Antibody Fv variants against a plasmid stabilization protein

The target is a plasmid stabilization protein from Hyphomicrobiales.

Target sequence: MTKAIVYSSRAREDVLDIWYWIAKNSGLSTADKIIEQIENRISRLADHPEMGPARPDIAETARMLVVERWLVLYATDGDAVRVVRVVDGVVDLRRVGWDV

Starting Fv, numbered sequentially along each chain: VH: QVQLVESGGGVVRPGRSLRLSCAASGFTFSKFEMNWVRQAPGKGLEWVAYINTDGNGKYYRDSVKGRFTISRDDSKNTLYLQMNSLRTEDTAVYYCARGRLLHRYYDDDEDDGVVWGLGTTVTVSS VL: DIVMTQSPLSLSVTPGEPASISCRSSQSLQVPLGYNILDWYLQKPGHSPQLLIYLASNRDSGVPDRFSGSGSGTEYTLKISRVEAEDVGVYYCMQDYQDPWTFGQGTKLEIK

Computed backbone of the complex, before any changes:
Amino acid sequence: MTKAIVYSSRAREDVLDIWYWIAKNSGLSTADKIIEQIENRISRLADHPEMGPARPDIAETARMLVVERWLVLYATDGDAVRVVRVVDGVVDLRRVGWDV
Amino acid sequence: QVQLVESGGGVVRPGRSLRLSCAASGFTFSKFEMNWVRQAPGKGLEWVAYINTDGNGKYYRDSVKGRFTISRDDSKNTLYLQMNSLRTEDTAVYYCARGRLLHRYYDDDEDDGVVWGLGTTVTVSS
Amino acid sequence: DIVMTQSPLSLSVTPGEPASISCRSSQSLQVPLGYNILDWYLQKPGHSPQLLIYLASNRDSGVPDRFSGSGSGTEYTLKISRVEAEDVGVYYCMQDYQDPWTFGQGTKLEIK
Repeated sequence: MTKAIVYSSRAREDVLDIWYWIAKNSGLSTADKIIEQIENRISRLADHPEMGPARPDIAETARMLVVERWLVLYATDGDAVRVVRVVDGVVDLRRVGWDV
Repeated sequence: QVQLVESGGGVVRPGRSLRLSCAASGFTFSKFEMNWVRQAPGKGLEWVAYINTDGNGKYYRDSVKGRFTISRDDSKNTLYLQMNSLRTEDTAVYYCARGRLLHRYYDDDEDDGVVWGLGTTVTVSS
Repeated sequence: DIVMTQSPLSLSVTPGEPASISCRSSQSLQVPLGYNILDWYLQKPGHSPQLLIYLASNRDSGVPDRFSGSGSGTEYTLKISRVEAEDVGVYYCMQDYQDPWTFGQGTKLEIK
């Protein structure tokens, strides 16, 4: 059963911050490409919501999908896959907020 | 409260130098890219220079390249603009402006909105 | 550099009536997930610029709800539903999509 993909407001801000960082360091074309790759991998969660392993150390319902060097933190319910955060793999995940 | 206060403006003859400072408070200065923007009398806003968070990425508008140097001292929360070989065309109010926050990953990271200083006036005339 | 073009460059409005300012960019300012990297500023006489709208449509804290922003891609609009005397000044659009920052020419708003 295909689920809807819903980005939290913070996850959308995370993606914007990633885009800025890549654009500054690697150029606009690379930034667009990488964000498209992240979005495409996230879109696959609609049909495969359990692709990312469970991460109860982050939050009880948390799952994590790895895309290149980026981490997609998400949860599922009966109707949707909720993308909660998208962060650089180098961040301290214990400090990452879980604001559903 | 976030505040940016510029100083170092004045009246100078063409060919002279001035050094502008921008004192920052109310936020973690080292996390932000910084810009200088100027406004000639009766004219619009014109970007002048940019410096990234580590201080090594610097960019300038063509008309000031080679004459102006942007720098920052994170230990003093201060942005600088060294202006050499000043021309009458450089006459303007100079604003420092706080750019977007890079690496905003944690809930306690600061808001990344653009903030402007109060401005300092540079007049270059004979 | 991305060229930002504002219209009109001058606007004279009767208090209580609406105002509309357009900004066009020479290339799209849209990024993935539909954000548009365009800000609106008001510079009141004798003051530094003040942020009104960021990311095309979001009001900055403390900005009255009579100000609204809209648009996407290359075309953006700032609207004031009922102009008040305190709204006098010069309005600028600015792009932060790519370095360097570039600004529209400004729109001077005056009261009739």

All structures and binding effects described here are computed predictions, not measurements.

1. The starting Fv, as the first template, takes two VH edits: Y to F at position 106 and D to H at position 107. The variant is expected to be a much weaker binder. In the template, VH Y106 lies against target V91, D92, R95 and V96 and hydrogen-bonds to the D92 backbone, while VH D107 forms a salt bridge with target R10. Removing the hydroxyl or the charge could be costly, but the variant cannot be placed reliably on the target.

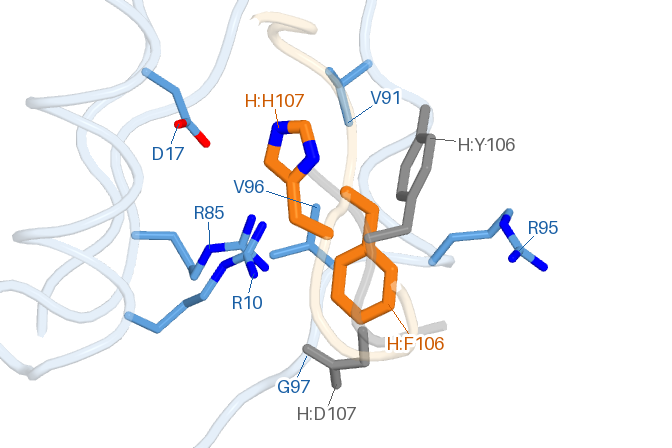
VH Y to F at position 106 and D to H at position 107 near target R10, V91 and R95, with old side chains gray, new ones orange and target residues blue. In every panel, a dashed line is a polar contact in that particular model; only those that persist from model to model count as bonds in the text.

2. Combining VH R to Y at position 100 with VL Y to W at position 97 is predicted to impair binding severely. VH R100 originally touches and hydrogen-bonds to target Y20, and VL Y97 rests on target W19 and L28. The new rings may not fit these surfaces, though no dependable model of the complex emerges.

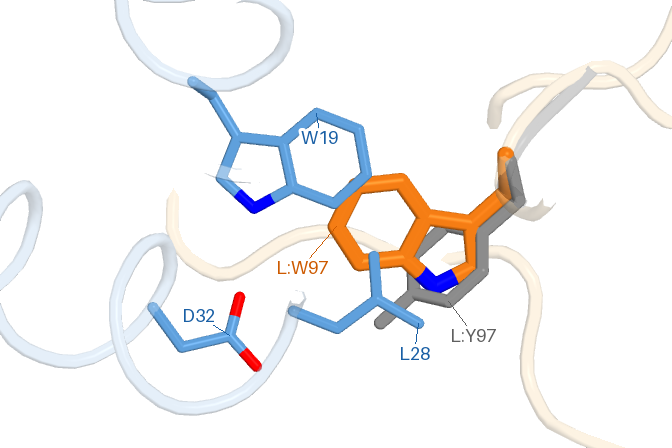
VL Y to W at position 97, overlaid on the template's pose, with target W19, L28 and D32.

3. On its own, VH Y to W at position 106 is expected to reduce affinity. The variant's position on the target is uncertain. Tryptophan is larger than tyrosine and has no hydroxyl, so it may be a poorer match for the target loop around V91 and D92.

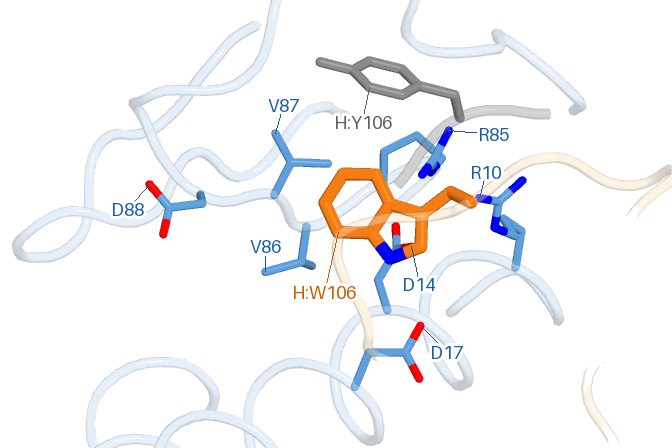
VH Y to W at position 106, overlaid on the template's pose, with target R10, D14, R85 and V87.

4. VH R to L at position 100 and D to E at position 107 leave predicted binding about the same. VH L100 still meets target Y20, without the hydrogen bond, and VH E107 trades the salt bridge with target R10 for contact with G97. Neither original polar interaction appears essential. The template is unchanged.

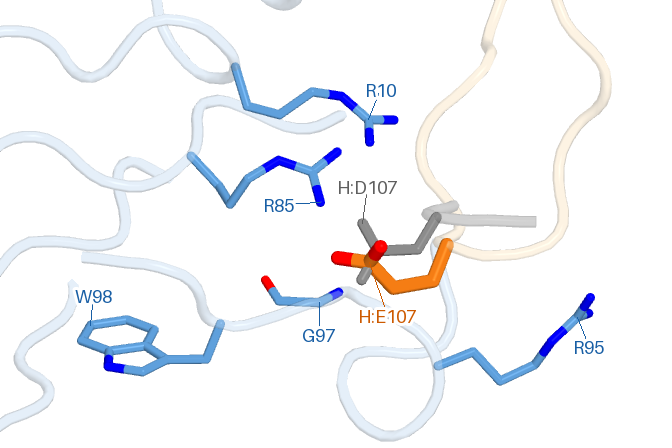
VH D to E at position 107, with target R10, R95 and G97.

5. With VH G to V at position 57 and VL L to F at position 33, the Fv is expected to be a stronger binder. VH position 57 has no lasting target contact before or after. In CDR-L1, VL F33 keeps leucine's contacts with target Y7 and V15 but loses those with R12 and E39. An aromatic ring may suit that nonpolar patch, although the contacts do not explain the gain. Both edits enter the template.

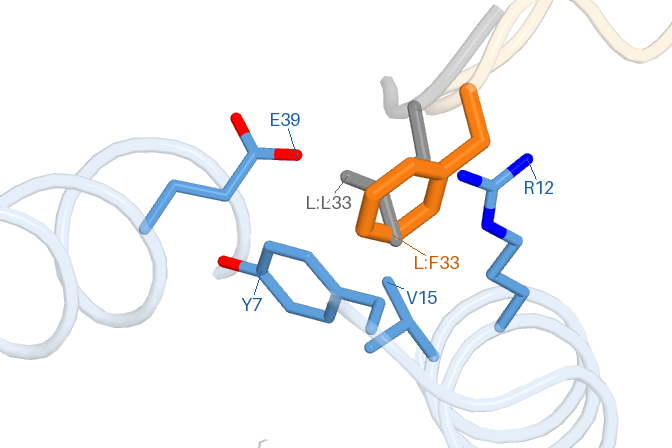
VL L to F at position 33, with target Y7, R12, V15 and E39.

6. Pairing VH Y to W at position 50 with VH D to T at position 108 is predicted to impair binding. VH W50 only grazes target K24, against which the tyrosine rested. VH T108 gives up the salt bridge to target R95, and nearby VH Y106 loses both its R95 contact and its hydrogen bond to target D92. A looser hold on this region is a plausible cause, but neither edit is isolated.

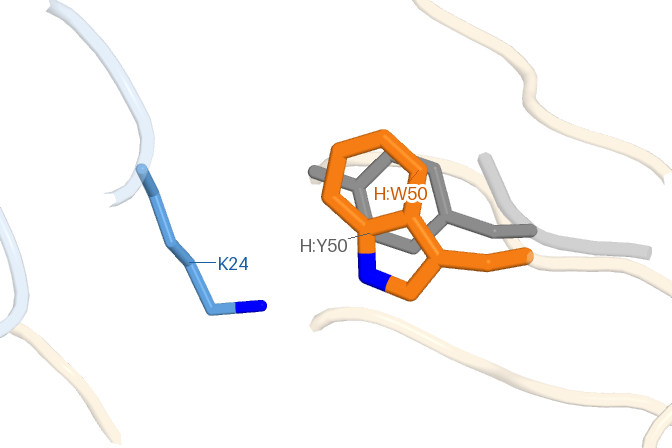
VH Y to W at position 50, with target K24.

7. Expected affinity holds roughly steady after VH Y to L at position 50 and R to N at position 104. VH L50 no longer reaches target K24. VH N104 loses the salt bridge with target D17 but retains the backbone hydrogen bond to R10, which needs no particular side chain. Both original residues seem replaceable, and the template stays as it is.

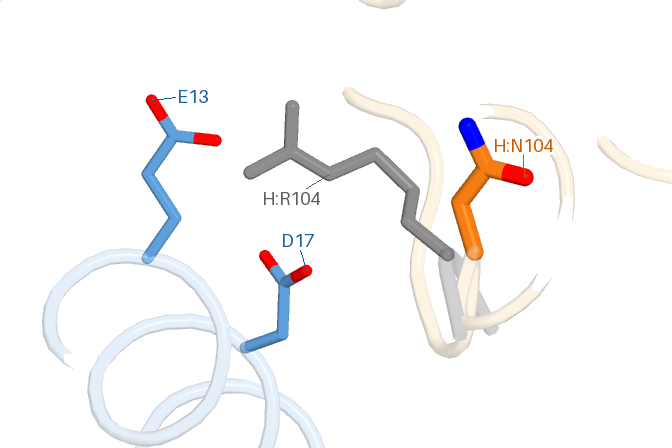
VH R to N at position 104, with target E13 and D17.

8. Two VL edits, Y to G at position 35 and Y to W at position 97, are expected to reduce affinity sharply. Glycine removes the ring that covered target R12 and L16, while tryptophan enlarges the one beside target W19 and L28. No reliable bound arrangement is found. VL W97 also features in the large drop of trial 2, which makes it suspect, though it is paired with another edit both times.

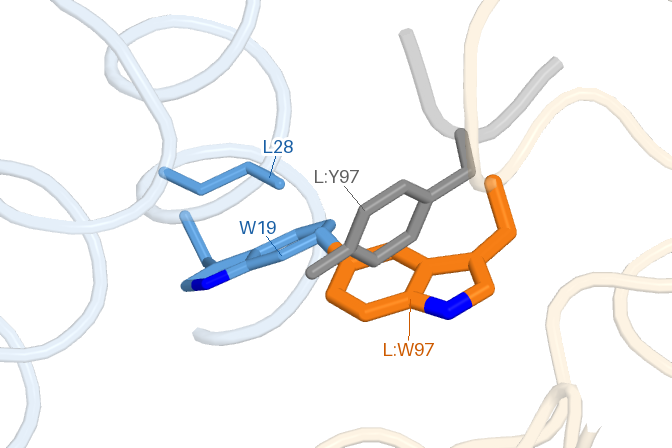
VL Y to W at position 97, with target W19 and L28.

9. The variant carrying VL V to I at position 31 and P to Q at position 32 is expected to be a weaker binder. VL I31 stays against target W19. VL P32 touched target W19 and I35, whereas glutamine meets I35 and E36. A polar amide may cover this hydrophobic surface less well, and a new salt bridge from VL D96 to target K24 does not make up the difference.

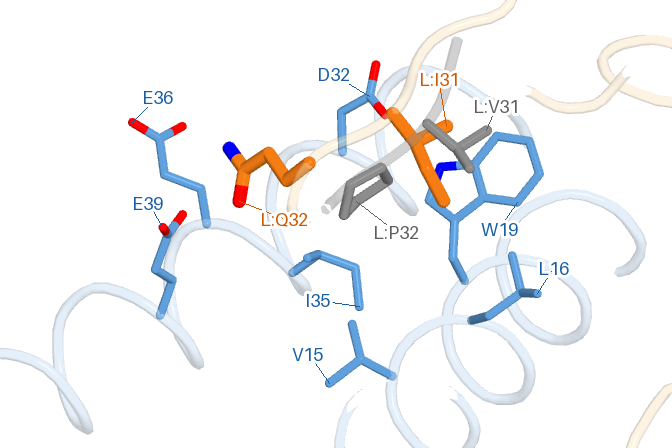
VL V to I at position 31 and P to Q at position 32, with target W19, I35 and E36.

10. VH L to H at position 102, together with R to E at position 104, is predicted to impair binding. VH H102 keeps target W21 but loses Y20. VH E104 touches target V90 instead of bonding to R10 and D17. The Fv shifts, and VH Y105 comes away from target R85, V87 and D88. Repulsion between the new glutamate and target D17 may contribute.

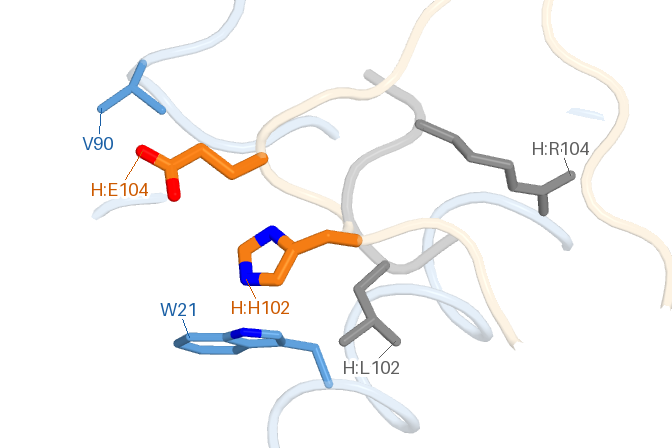
VH L to H at position 102 and R to E at position 104, with the template overlaid on the new pose beside target W21 and V90.

11. The single edit VH L to D at position 102 is expected to reduce affinity. Leucine lay against target Y20 and W21, while aspartate only brushes W21. The Fv again moves, and VH Y105 loses target R85 and V87. A short carboxylate is probably hard to accommodate beside aromatic rings on a target helix that also bears D17.

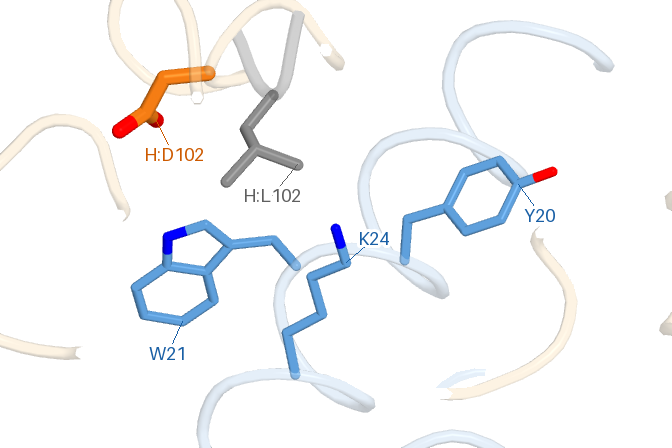
VH L to D at position 102, with target Y20, W21 and K24.

12. Together, VH N to T at position 52 and VL D to F at position 99 are predicted to improve binding. VH position 52 makes no persistent contact in either form. VL F99 replaces a salt bridge to target K24 with a glancing touch, but VL W101 now meets that lysine and VH Y59 hydrogen-bonds to its backbone. The benefit may come indirectly from these aromatic residues settling around it. Both edits are carried forward.

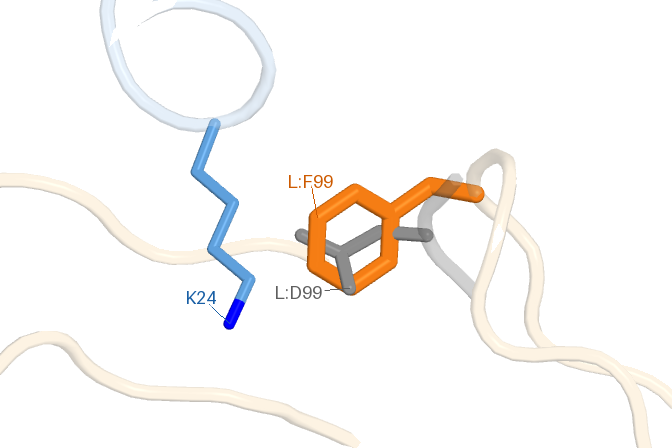
VL D to F at position 99, with target K24.

13. VL P to F at position 32 is expected to enhance affinity greatly. Proline reached target W19 and I35; phenylalanine keeps both and adds V15 and L16. VL I37 also gains contact with target W19. The large nonpolar ring probably fills a hydrophobic hollow between target helices that proline only partly occupied. Made alone, this edit accounts for the predicted gain, and it joins the template.

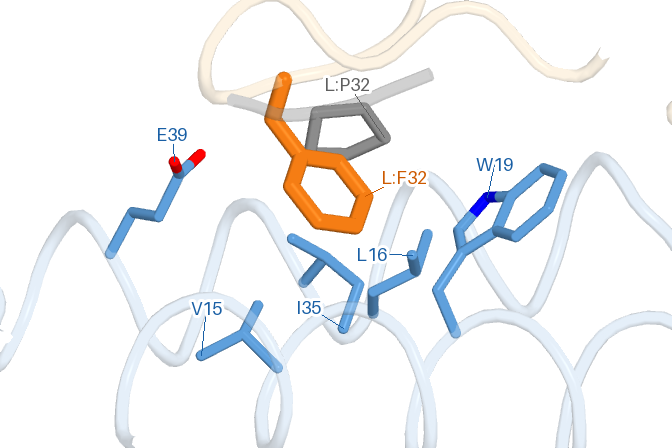
VL P to F at position 32, with target V15, L16, W19 and I35.

14. After VL F to E at position 32 and Y to R at position 35, the Fv is expected to be a far weaker binder. VL E32 keeps target I35, loses V15, L16 and W19, and sits near the acidic E39. VL R35 replaces tyrosine's contacts with target R12, L16 and the E13 backbone with a positive charge beside R12. Both edits likely exchange useful packing for repulsion.

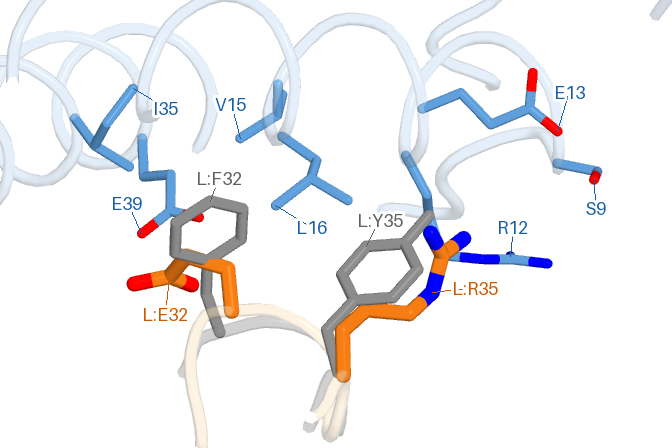
VL F to E at position 32 and Y to R at position 35, with target R12, L16, I35 and E39.

15. VH D to Q at position 107 plus VL F to D at position 33 is predicted to impair binding greatly. VH Q107 loses the salt bridge to target R10 and instead meets G97 and the R95 backbone. VL D33 abandons the ring's contacts with target Y7, R12 and V15 and places an acid near E39. Since trial 4 tolerates losing the same salt bridge, the VL edit is the likelier cause.

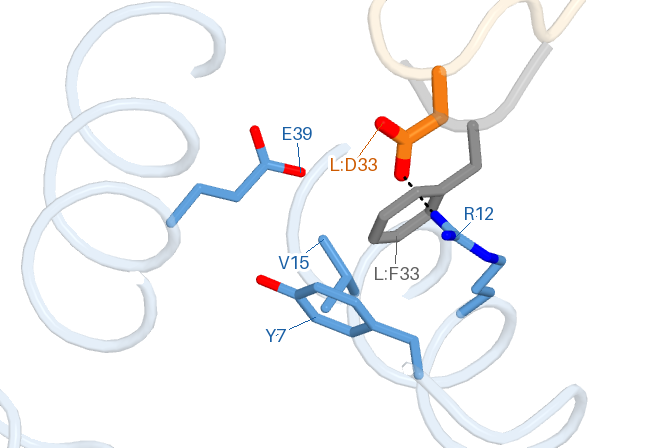
VL F to D at position 33, with target Y7, R12, V15 and E39.

16. VH L to M at position 102 makes little difference to predicted binding. In the current template, leucine only skims target D17 and Y20. Methionine lies against target Y20 and W21, and VH R104 gains a salt bridge with target E13. These added contacts bring no evident benefit, so the edit is not kept.

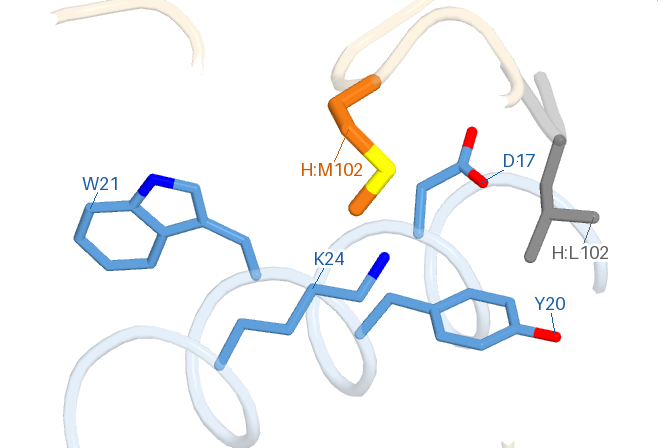
VH L to M at position 102, with the template overlaid on the new pose beside target D17, Y20 and W21.

17. With VH L to R at position 102 and R to G at position 104, affinity is expected to stay about the same. VH R102 rests on target Y20, which may offset its closeness to the positive K24. VH G104 preserves the backbone hydrogen bond to target R10, suggesting, as in trial 7, that the original side chain is dispensable. Neither edit is adopted.

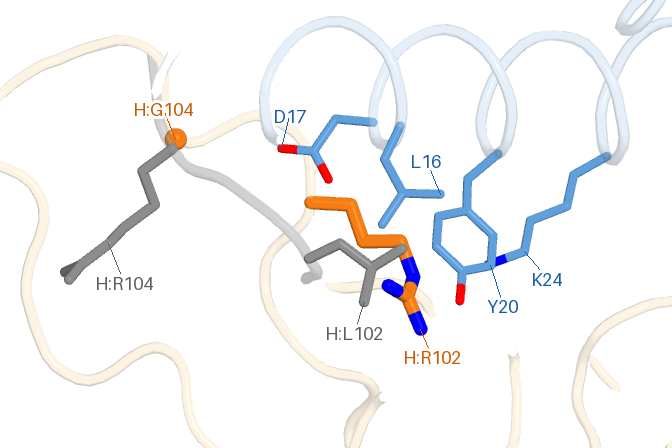
VH L to R at position 102 and R to G at position 104, with target D17, Y20 and K24.

18. The VL edits F to Y at position 32 and Y to L at position 97 are expected to reduce affinity steeply. VL Y32 retains target W19 and I35 but leaves V15 and L16 for target D32, perhaps because its hydroxyl resists burial. VL L97 holds target W19 but loses L28, and VL I37 parts from target W19. Either edit could be responsible.

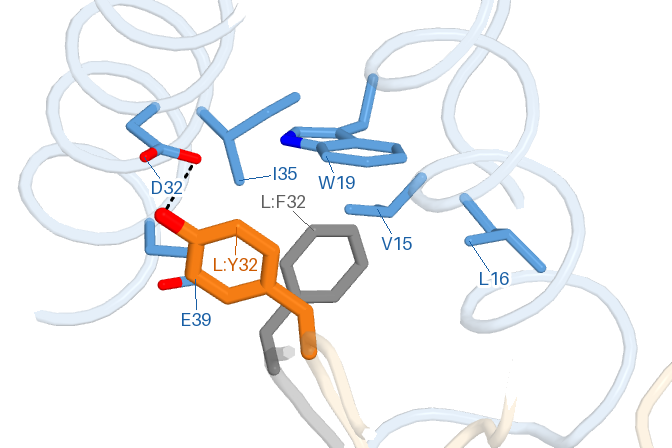
VL F to Y at position 32, with target V15, L16, W19, D32 and I35.

The best design overall is the template from trial 13, expected to be a much stronger binder than the start. It carries VH N to T at position 52 and G to V at position 57, with VL P to F at position 32, L to F at position 33 and D to F at position 99.

Final Fv: VH: QVQLVESGGGVVRPGRSLRLSCAASGFTFSKFEMNWVRQAPGKGLEWVAYITTDGNVKYYRDSVKGRFTISRDDSKNTLYLQMNSLRTEDTAVYYCARGRLLHRYYDDDEDDGVVWGLGTTVTVSS VL: DIVMTQSPLSLSVTPGEPASISCRSSQSLQVFFGYNILDWYLQKPGHSPQLLIYLASNRDSGVPDRFSGSGSGTEYTLKISRVEAEDVGVYYCMQDYQFPWTFGQGTKLEIK

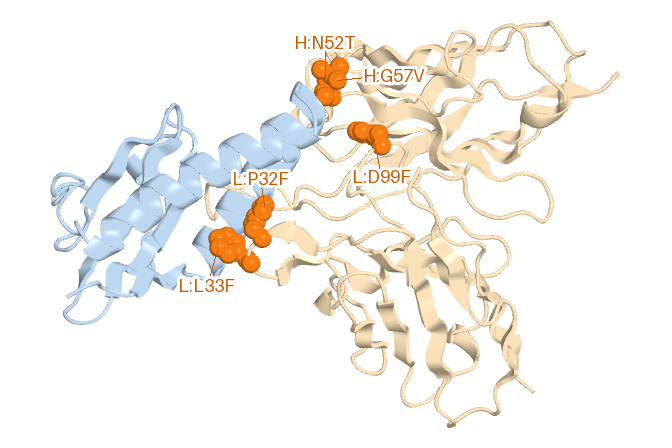
The whole final complex, with the target pale blue, the Fv pale orange and side chains that differ from the start as orange spheres.

The predictions favor hydrophobic coverage of the target's helices, most clearly by VL F32 against target V15, L16, W19 and I35. Paired edits also support VL F33 beside target Y7 and V15, VL Y35 over target R12 and L16, and VL Y97 on target W19 and L28. In CDR-H3, VH Y105 and Y106 hold the target stretch from R85 to V96, with an acidic VH D108 facing target R95. Target K24 is met by VH E33 and aromatic neighbors. There is more latitude at VH position 102, which accepts leucine, methionine or arginine, and at VH position 104, where the backbone seems sufficient.

The predictions disfavor aspartate at VH position 102 and tryptophan at VH position 106. On the less direct evidence of paired edits, they also argue against polar groups at VL position 32, replacing VL Y97, glutamate at VH position 104, acids near target E39 and positive charge beside target R12.